The binder covered a largely acidic face of the endoribonuclease YbeY from Pseudomonadota, where exposed strands lie between helices and loops. All effects on binding came from predictions, and the structures too were computed rather than measured.

Target sequence: MTISASNIEIQSVHRIPKSVSEDFIKDAILIAYNESRRVYDFDVSVNVRIVGIDEGTEINKEFKQKDAPTNVLAFVGDPDKENDLGIDAPSLGDIVVCYPVVEKESDELKKRVEYHFVNMIIHGFLHLMGYDHQDDQQEHEMNELTNKVLRSMMS

Starting minibinder: RRFRPIFRLYRVPDGDSVLIRDVNLEELARGEPQIFKYRSRSGRLYRVRVYYDPETGRIRAEISELR

A model of the two together, with the target as the first chain:
Amino acid sequence: MTISASNIEIQSVHRIPKSVSEDFIKDAILIAYNESRRVYDFDVSVNVRIVGIDEGTEINKEFKQKDAPTNVLAFVGDPDKENDLGIDAPSLGDIVVCYPVVEKESDELKKRVEYHFVNMIIHGFLHLMGYDHQDDQQEHEMNELTNKVLRSMMS
Amino acid sequence: RRFRPIFRLYRVPDGDSVLIRDVNLEELARGEPQIFKYRSRSGRLYRVRVYYDPETGRIRAEISELR
């Protein structure tokens, strides 16, 4: 496995569900990486930041020019370029999760908040791995992988 | 949602993040650091120095308060 827990940074600057530890989040990412169609032959890293409404709104305003928060944003890195330059543990990118938006969505969808929260993180991670939901096949692959990861973690 | 620019999120000491755009990986790899100034939402001003650390082989950020 070319990603390790030590290369997954979690920045929780907003509360998260008490039942979801940072180690649980890291495990979800490790499983998603191993199950993805793309594996790097060098060590990679990733950063996840969990934010509130104010920071989430500011970030979305800056990058989508919308004065509102969104559930998850993915800032895609360039790990192949970093590797070519000799940089260790090249970055896959950054995931920003706005927890209050995720919490509201979980209520609206009648889903457990811990499930929806981890689902959003996996979704953001798969975007960093190059998955896209602009066509039906890629959307199906993302959903199938996400469900596989969550099923693995529930046993 | 996903975006395609090259950047890094860095945490400043008061809990904000600073989002660095257009990091020049070639300049960093040559040992040329990149300096950014960032004002946090609490009003504090930070100097963010992004650099390549040859001891670890990684890109790192050194963050210091300017006030």

Every mutation was made in the binder, each step building on the best design so far, the incumbent.

Step 1 made R11E and D16G, in the first and second strands. R11 had grazed target Q11, V13 and R49, and D16 had grazed R49. Introducing them gave a predicted improvement in binding, and both were kept. E11 formed a salt bridge with target R49, and the G16 backbone hydrogen-bonded to it. Replacing a like charge with an opposite one probably helped, though contacts also shifted elsewhere, including a new backbone hydrogen bond from binder L9 to target D94.

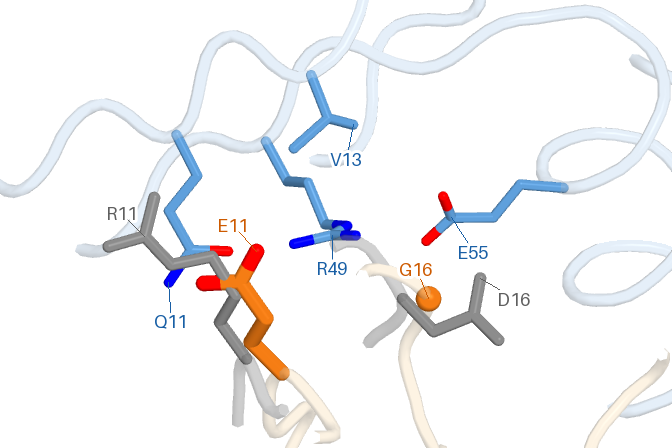
R11E and D16G near target Q11, V13, R49 and E55, with old side chains gray, new ones orange and target residues blue. Dashes in these pictures mark polar contacts in a single prediction; the description keeps to bonds found in a majority of the models.

Step 2 made Y38H and G57R. Y38, in the third strand, had hydrogen-bonded to target E58, while G57, in the fifth, had paired backbones with target D88. The modelled interface afterwards was plausibly far more stable, and this became the incumbent. H38 had no steady contact and R57 kept the backbone bond. Positive charge beside an acidic loop may have helped, but the contacts did not explain so large a gain.

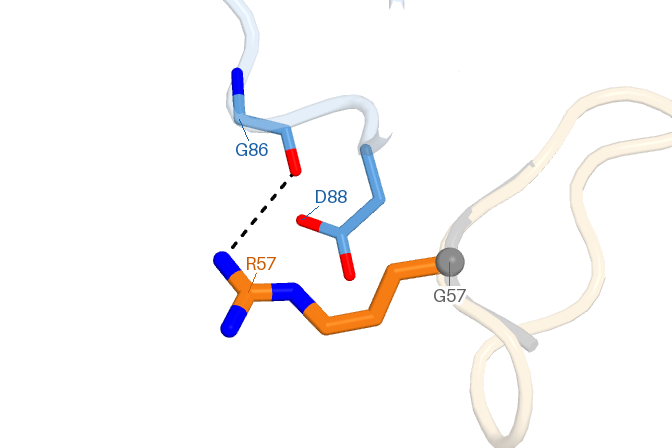
G57R beside target G86 and D88.

Step 3 made L25Y and A29W in the helix, where L25 had rested against target K81 and E82, and A29 against L85. With these swapped in, the design was predicted to be a much weaker binder. It had no reliable placement, perhaps because the aromatic rings were too bulky to fit between the helices.

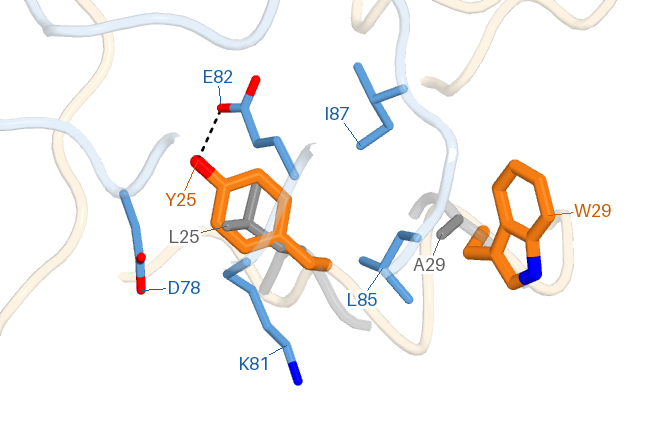
L25Y and A29W near target K81, E82, L85 and I87.

Step 4 made F7Q and R41Y. F7, in the first strand, had packed against target F63 and F75. Loop residue R41 had lain along target D54, E55 and E58, with a salt bridge to E58. The computed complex was likely looser than the incumbent's. Q7 touched only F75, and Y41 kept the packing without the bridge, so lost aromatic contact and lost charge were both possible causes.

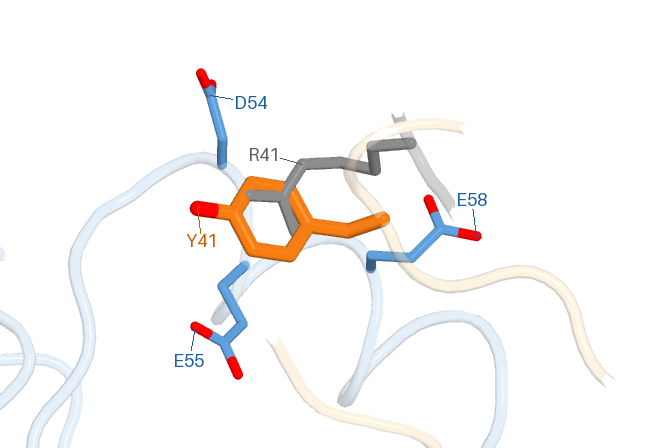
R41Y against target D54, E55 and E58.

Step 5 made S17T, R21Y and R57G. In the second strand, S17 had touched target R49 and hydrogen-bonded to E55, and R21 had bonded to the backbone of E62. R57 had paired backbones with target D88. Following these mutations, the design was expected to bind far more weakly. No dependable pose emerged. Removing arginines opposite an acidic surface was one plausible cause.

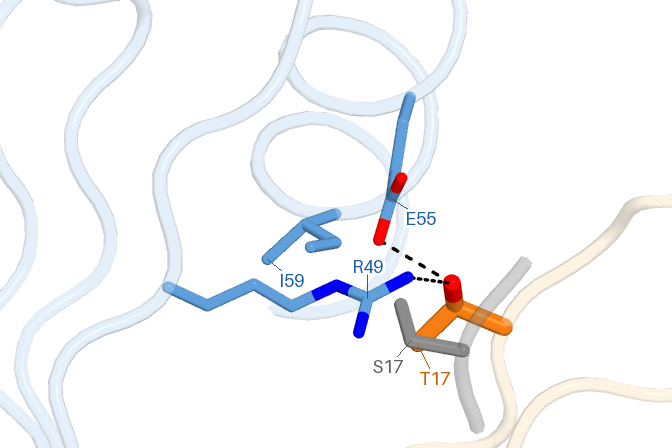
S17T near target R49, E55 and I59.

Step 6 made E11N and L25A, at the salt bridge to target R49 and the packing against K81 and E82. On evaluation, they hurt predicted binding badly. N11 offered target R49 only a hydrogen bond, and A25 merely brushed E82, L85 and I87. A neutral amide and a methyl group were probably poor substitutes for a charge pair and a well-filled contact.

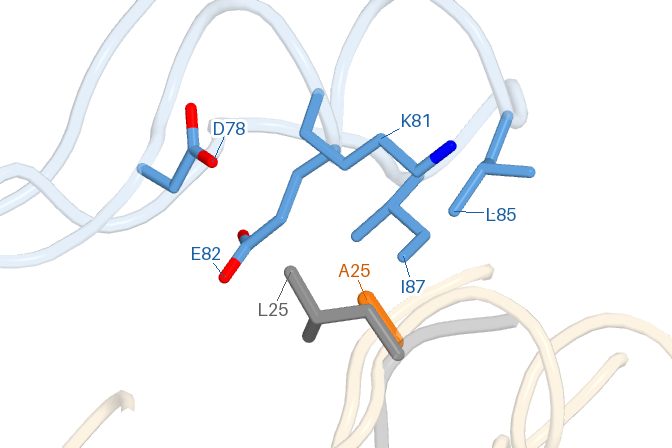
L25A near target K81, E82, L85 and I87.

Step 7 made G15Q and S17Y. The G15 backbone had bonded to target R49, and S17 had contacted R49 and E55. Introducing them brought a steep decline in predicted binding. Q15 kept the backbone bond, and Y17 packed against target R49, E55 and I59 and bonded to E62. However, binder R4 lost its hydrogen bonds to the backbone of target V76 and G77, suggesting that the added bulk disturbed the fit farther away.

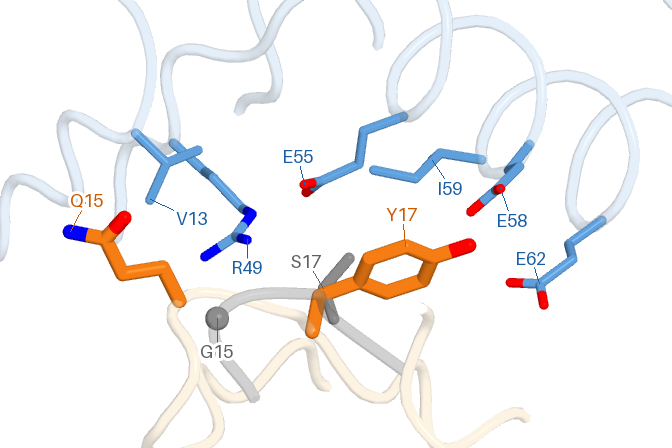
S17Y and G15Q near target R49, E55, I59 and E62.

Step 8 made E11D, E26N and R58E. E11 had formed a salt bridge with target R49, and E26 with K81 while also touching L85. Binder R58 had bonded to target N7 and rested on D88. The modelled interface was plausibly far less stable, and the pose became uncertain. Shortening one acid, neutralizing another and placing a third near target D88 could each have spoiled charge pairing.

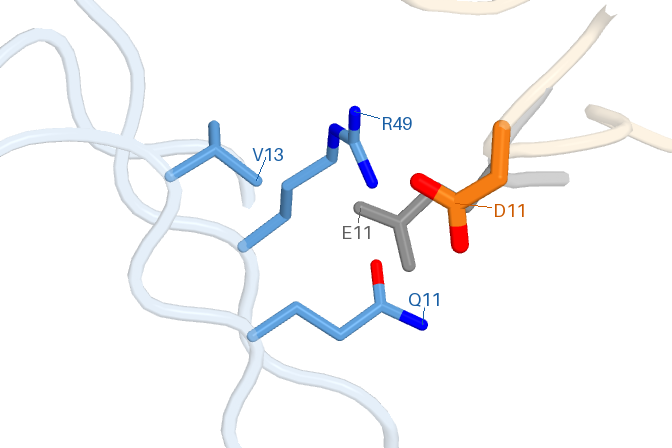
E11D near target Q11, V13 and R49.

Step 9 made F7N and L25Q, replacing the side chains packed against target F63 and F75, and against K81 and E82. This swap left a weaker binder in the prediction. Binder N7 only skimmed the target. Q25 kept its packing and bonded to target E82, but binder E26 lost its bridge to K81, and R4 its bond to V76. The new polar contact apparently could not offset these losses.

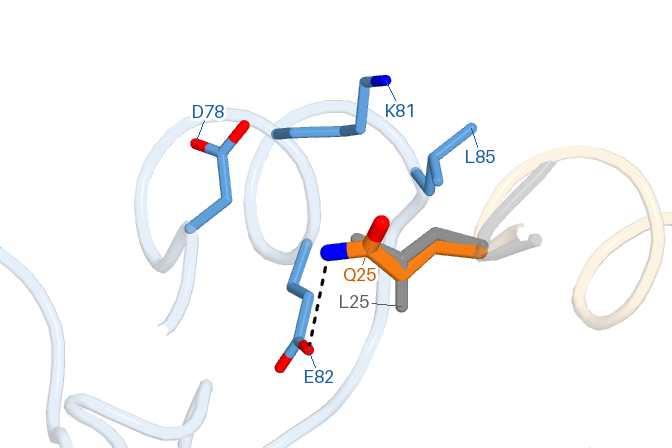
L25Q near target D78, K81, E82 and L85.

Step 10 made R4K, S17K and I59W. R4, in a loop, had bonded to the backbone of target V76 and G77, S17 had contacted R49 and E55, and binder I59 had packed against target I87. The computed complex was likely much looser than the incumbent's. With no trustworthy pose, the reasons were speculative: lysine donates fewer hydrogen bonds than arginine, K17 would sit near positive target R49, and tryptophan needs room.

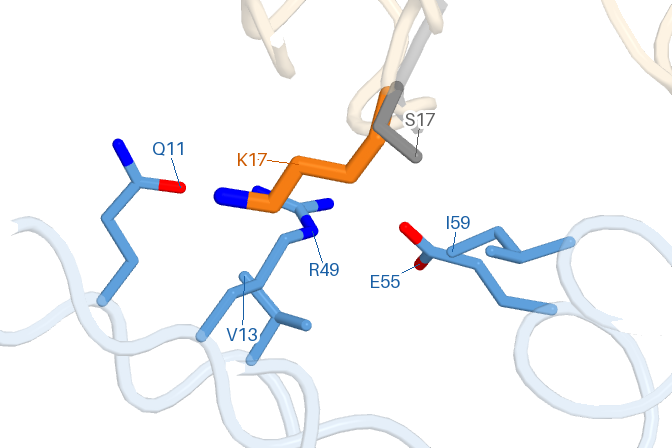
S17K laid onto the incumbent's pose, near target R49, E55 and I59.

Step 11 made R4Y and R41K, replacing the arginines facing target V76 and G77, and D54, E55 and E58. Afterwards, the design was predicted to bind much more weakly. Y4 made no lasting contact, and K41 only touched target E58, without a salt bridge. Arginine's reach and broad guanidinium group seemed to offer more than charge alone.

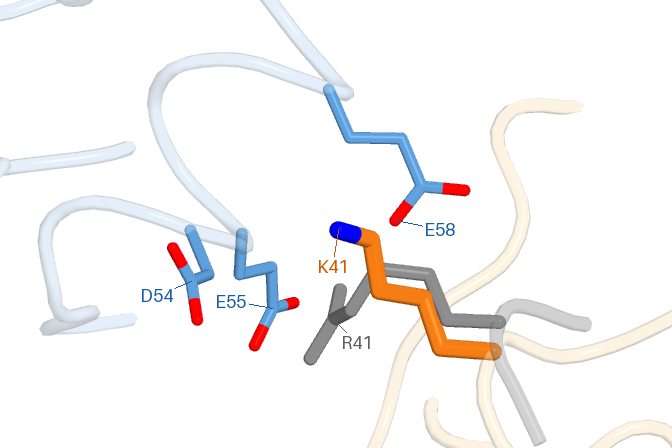
R41K near target D54, E55 and E58.

Step 12 made F7T, L9Y and E11I along the first strand. F7 had packed against target F63 and F75, L9 had touched R49 and D94 with a backbone bond to the latter, and E11 had bridged to R49. When evaluated, the set greatly hurt predicted binding. The binder could not be placed with confidence, probably because this strand's shape and charge had changed together.

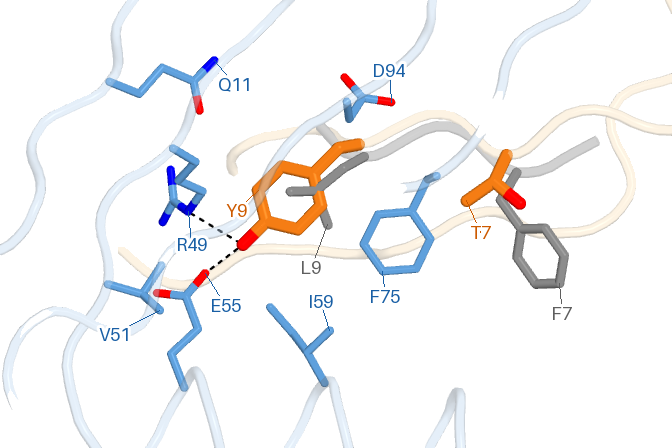
L9Y and F7T near target R49, F75 and D94.

Step 13 made E11D, L25H and R41Y, at residues that had engaged target R49, the K81 and E82 pair, and the acidic patch around E58, respectively. Introducing them produced a large predicted decline in binding. D11 lost steady contact, probably being too short, and Y41 touched only target E58. H25 packed against target K81, E82 and L85 and bonded to E82, but binder R4 and L9 lost their hydrogen bonds.

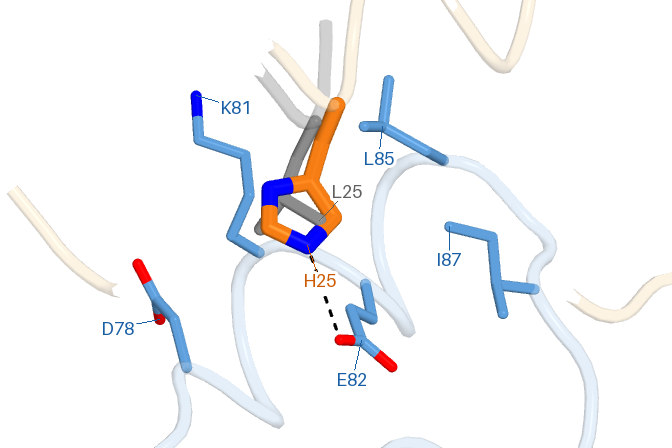
L25H near target K81, E82, L85 and I87.

Step 14 made G16E, R21Y and L25P. The G16 backbone had bonded to target R49, R21 had bonded to the backbone of E62, and L25 had packed against K81 and E82. The predicted interface was plausibly much less stable. E16 scarcely reached target R49, Y21 lay against F63, P25 touched only L85, and binder R4 and L9 again lost their bonds. Losing glycine's flexibility or putting proline in a helix may have distorted the binder.

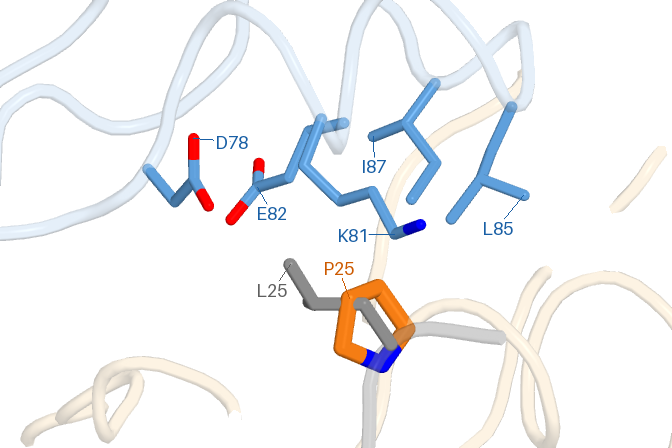
L25P near target K81, E82, L85 and I87.

Step 15 made L9N and L25R, at the leucines contacting target R49 and D94, and K81 and E82. With both swapped in, the model indicated a far weaker binder. No convincing pose remained, suggesting that these sites favored nonpolar packing despite their charged neighbors.

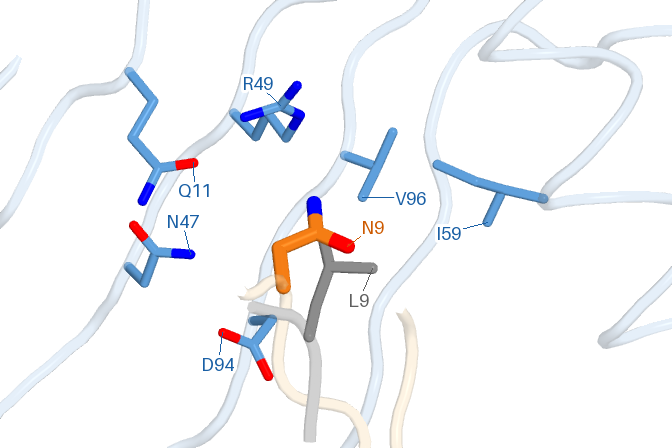
L9N laid onto the incumbent's pose, near target N47, R49, D94 and V96.

Step 16 made F3Y, R21K and R67N. F3 and R67, near the chain ends, had no steady contacts, while R21 had bonded to the backbone of target E62. The computed complex was likely tighter than the incumbent's, and all three were carried forward. K21 kept that bond and added packing and a salt bridge with E62, while Y3 and N67 remained out of steady contact. The lysine was the likeliest contributor, though it was never tested alone.

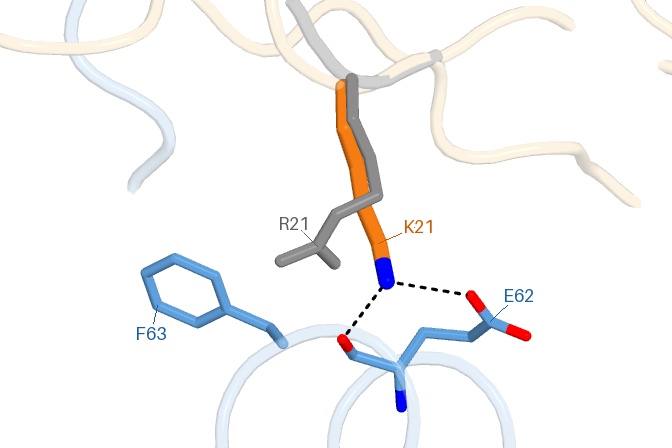
R21K beside target E62 and F63.

Step 17 made E11G and S17P, where E11 had bridged to target R49, and S17 had touched R49 and bonded to E55. Following them, the design was predicted to bind far more weakly. G11 had no steady contact, P17 packed without the hydrogen bond, and the pose shifted. Binder F7 left target F63, and R4 replaced R8 in bridging to target E82. Losing the polar anchors around target R49 probably let the binder slide.

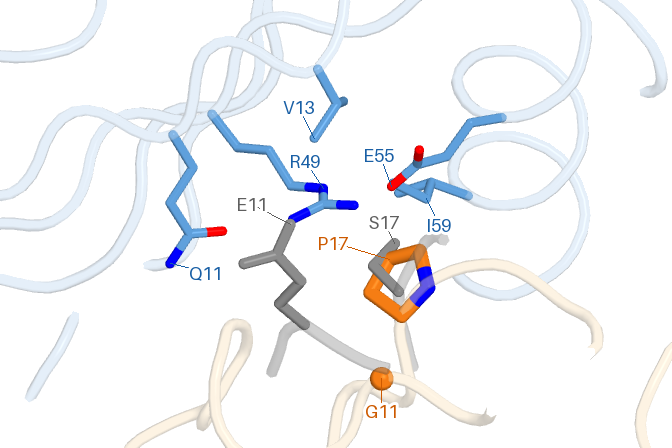
S17P and E11G near target R49, E55 and I59.

The best design came from step 16 and carried F3Y, R11E, D16G, R21K, Y38H, G57R and R67N. Its interface was modelled confidently, and its predicted binding was far better than the starting design's.

Final sequence: RRYRPIFRLYEVPDGGSVLIKDVNLEELARGEPQIFKHRSRSGRLYRVRVYYDPETRRIRAEISELN

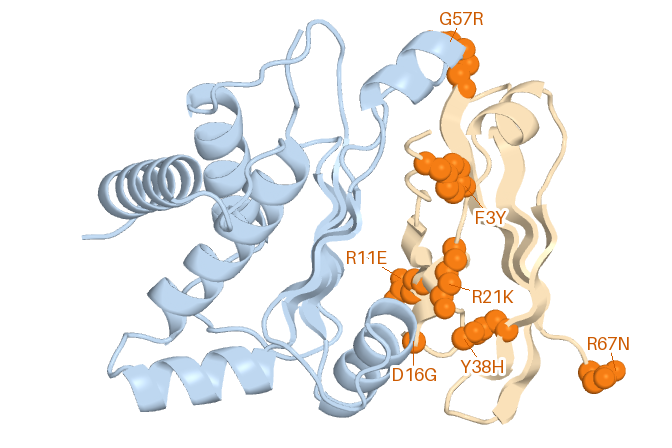
The final complex, with the target pale blue, the binder pale orange and side chains differing from the start as orange spheres.

Because mutations always came in groups, the preferences at single positions remained inferences. Around target R49, the predictions favored a full-length acid at binder position 11, glycines at 15 and 16, and a small hydrogen-bonding serine at 17. Opposite the target's acids, they favored R41 at E58, K21 at E62, and arginines at binder positions 57 and 58 beside D88. Binder R4 held the backbone of target V76 and G77, while binder R8 and E26 paired with target E82 and K81.

For packing, the predictions favored aromatic F7 against target F63 and F75, leucines at binder positions 9 and 25, and a small residue at 29 facing target L85. Binder L19 also covered those target phenylalanines, and binder Y52 and I59 covered target I87. They disfavored designs with added bulk at 17 or 29, polar replacements at 7, 9 or 25, proline in the strand or helix, a shortened or neutral residue at 11, or the loss of arginine at 4 or 41.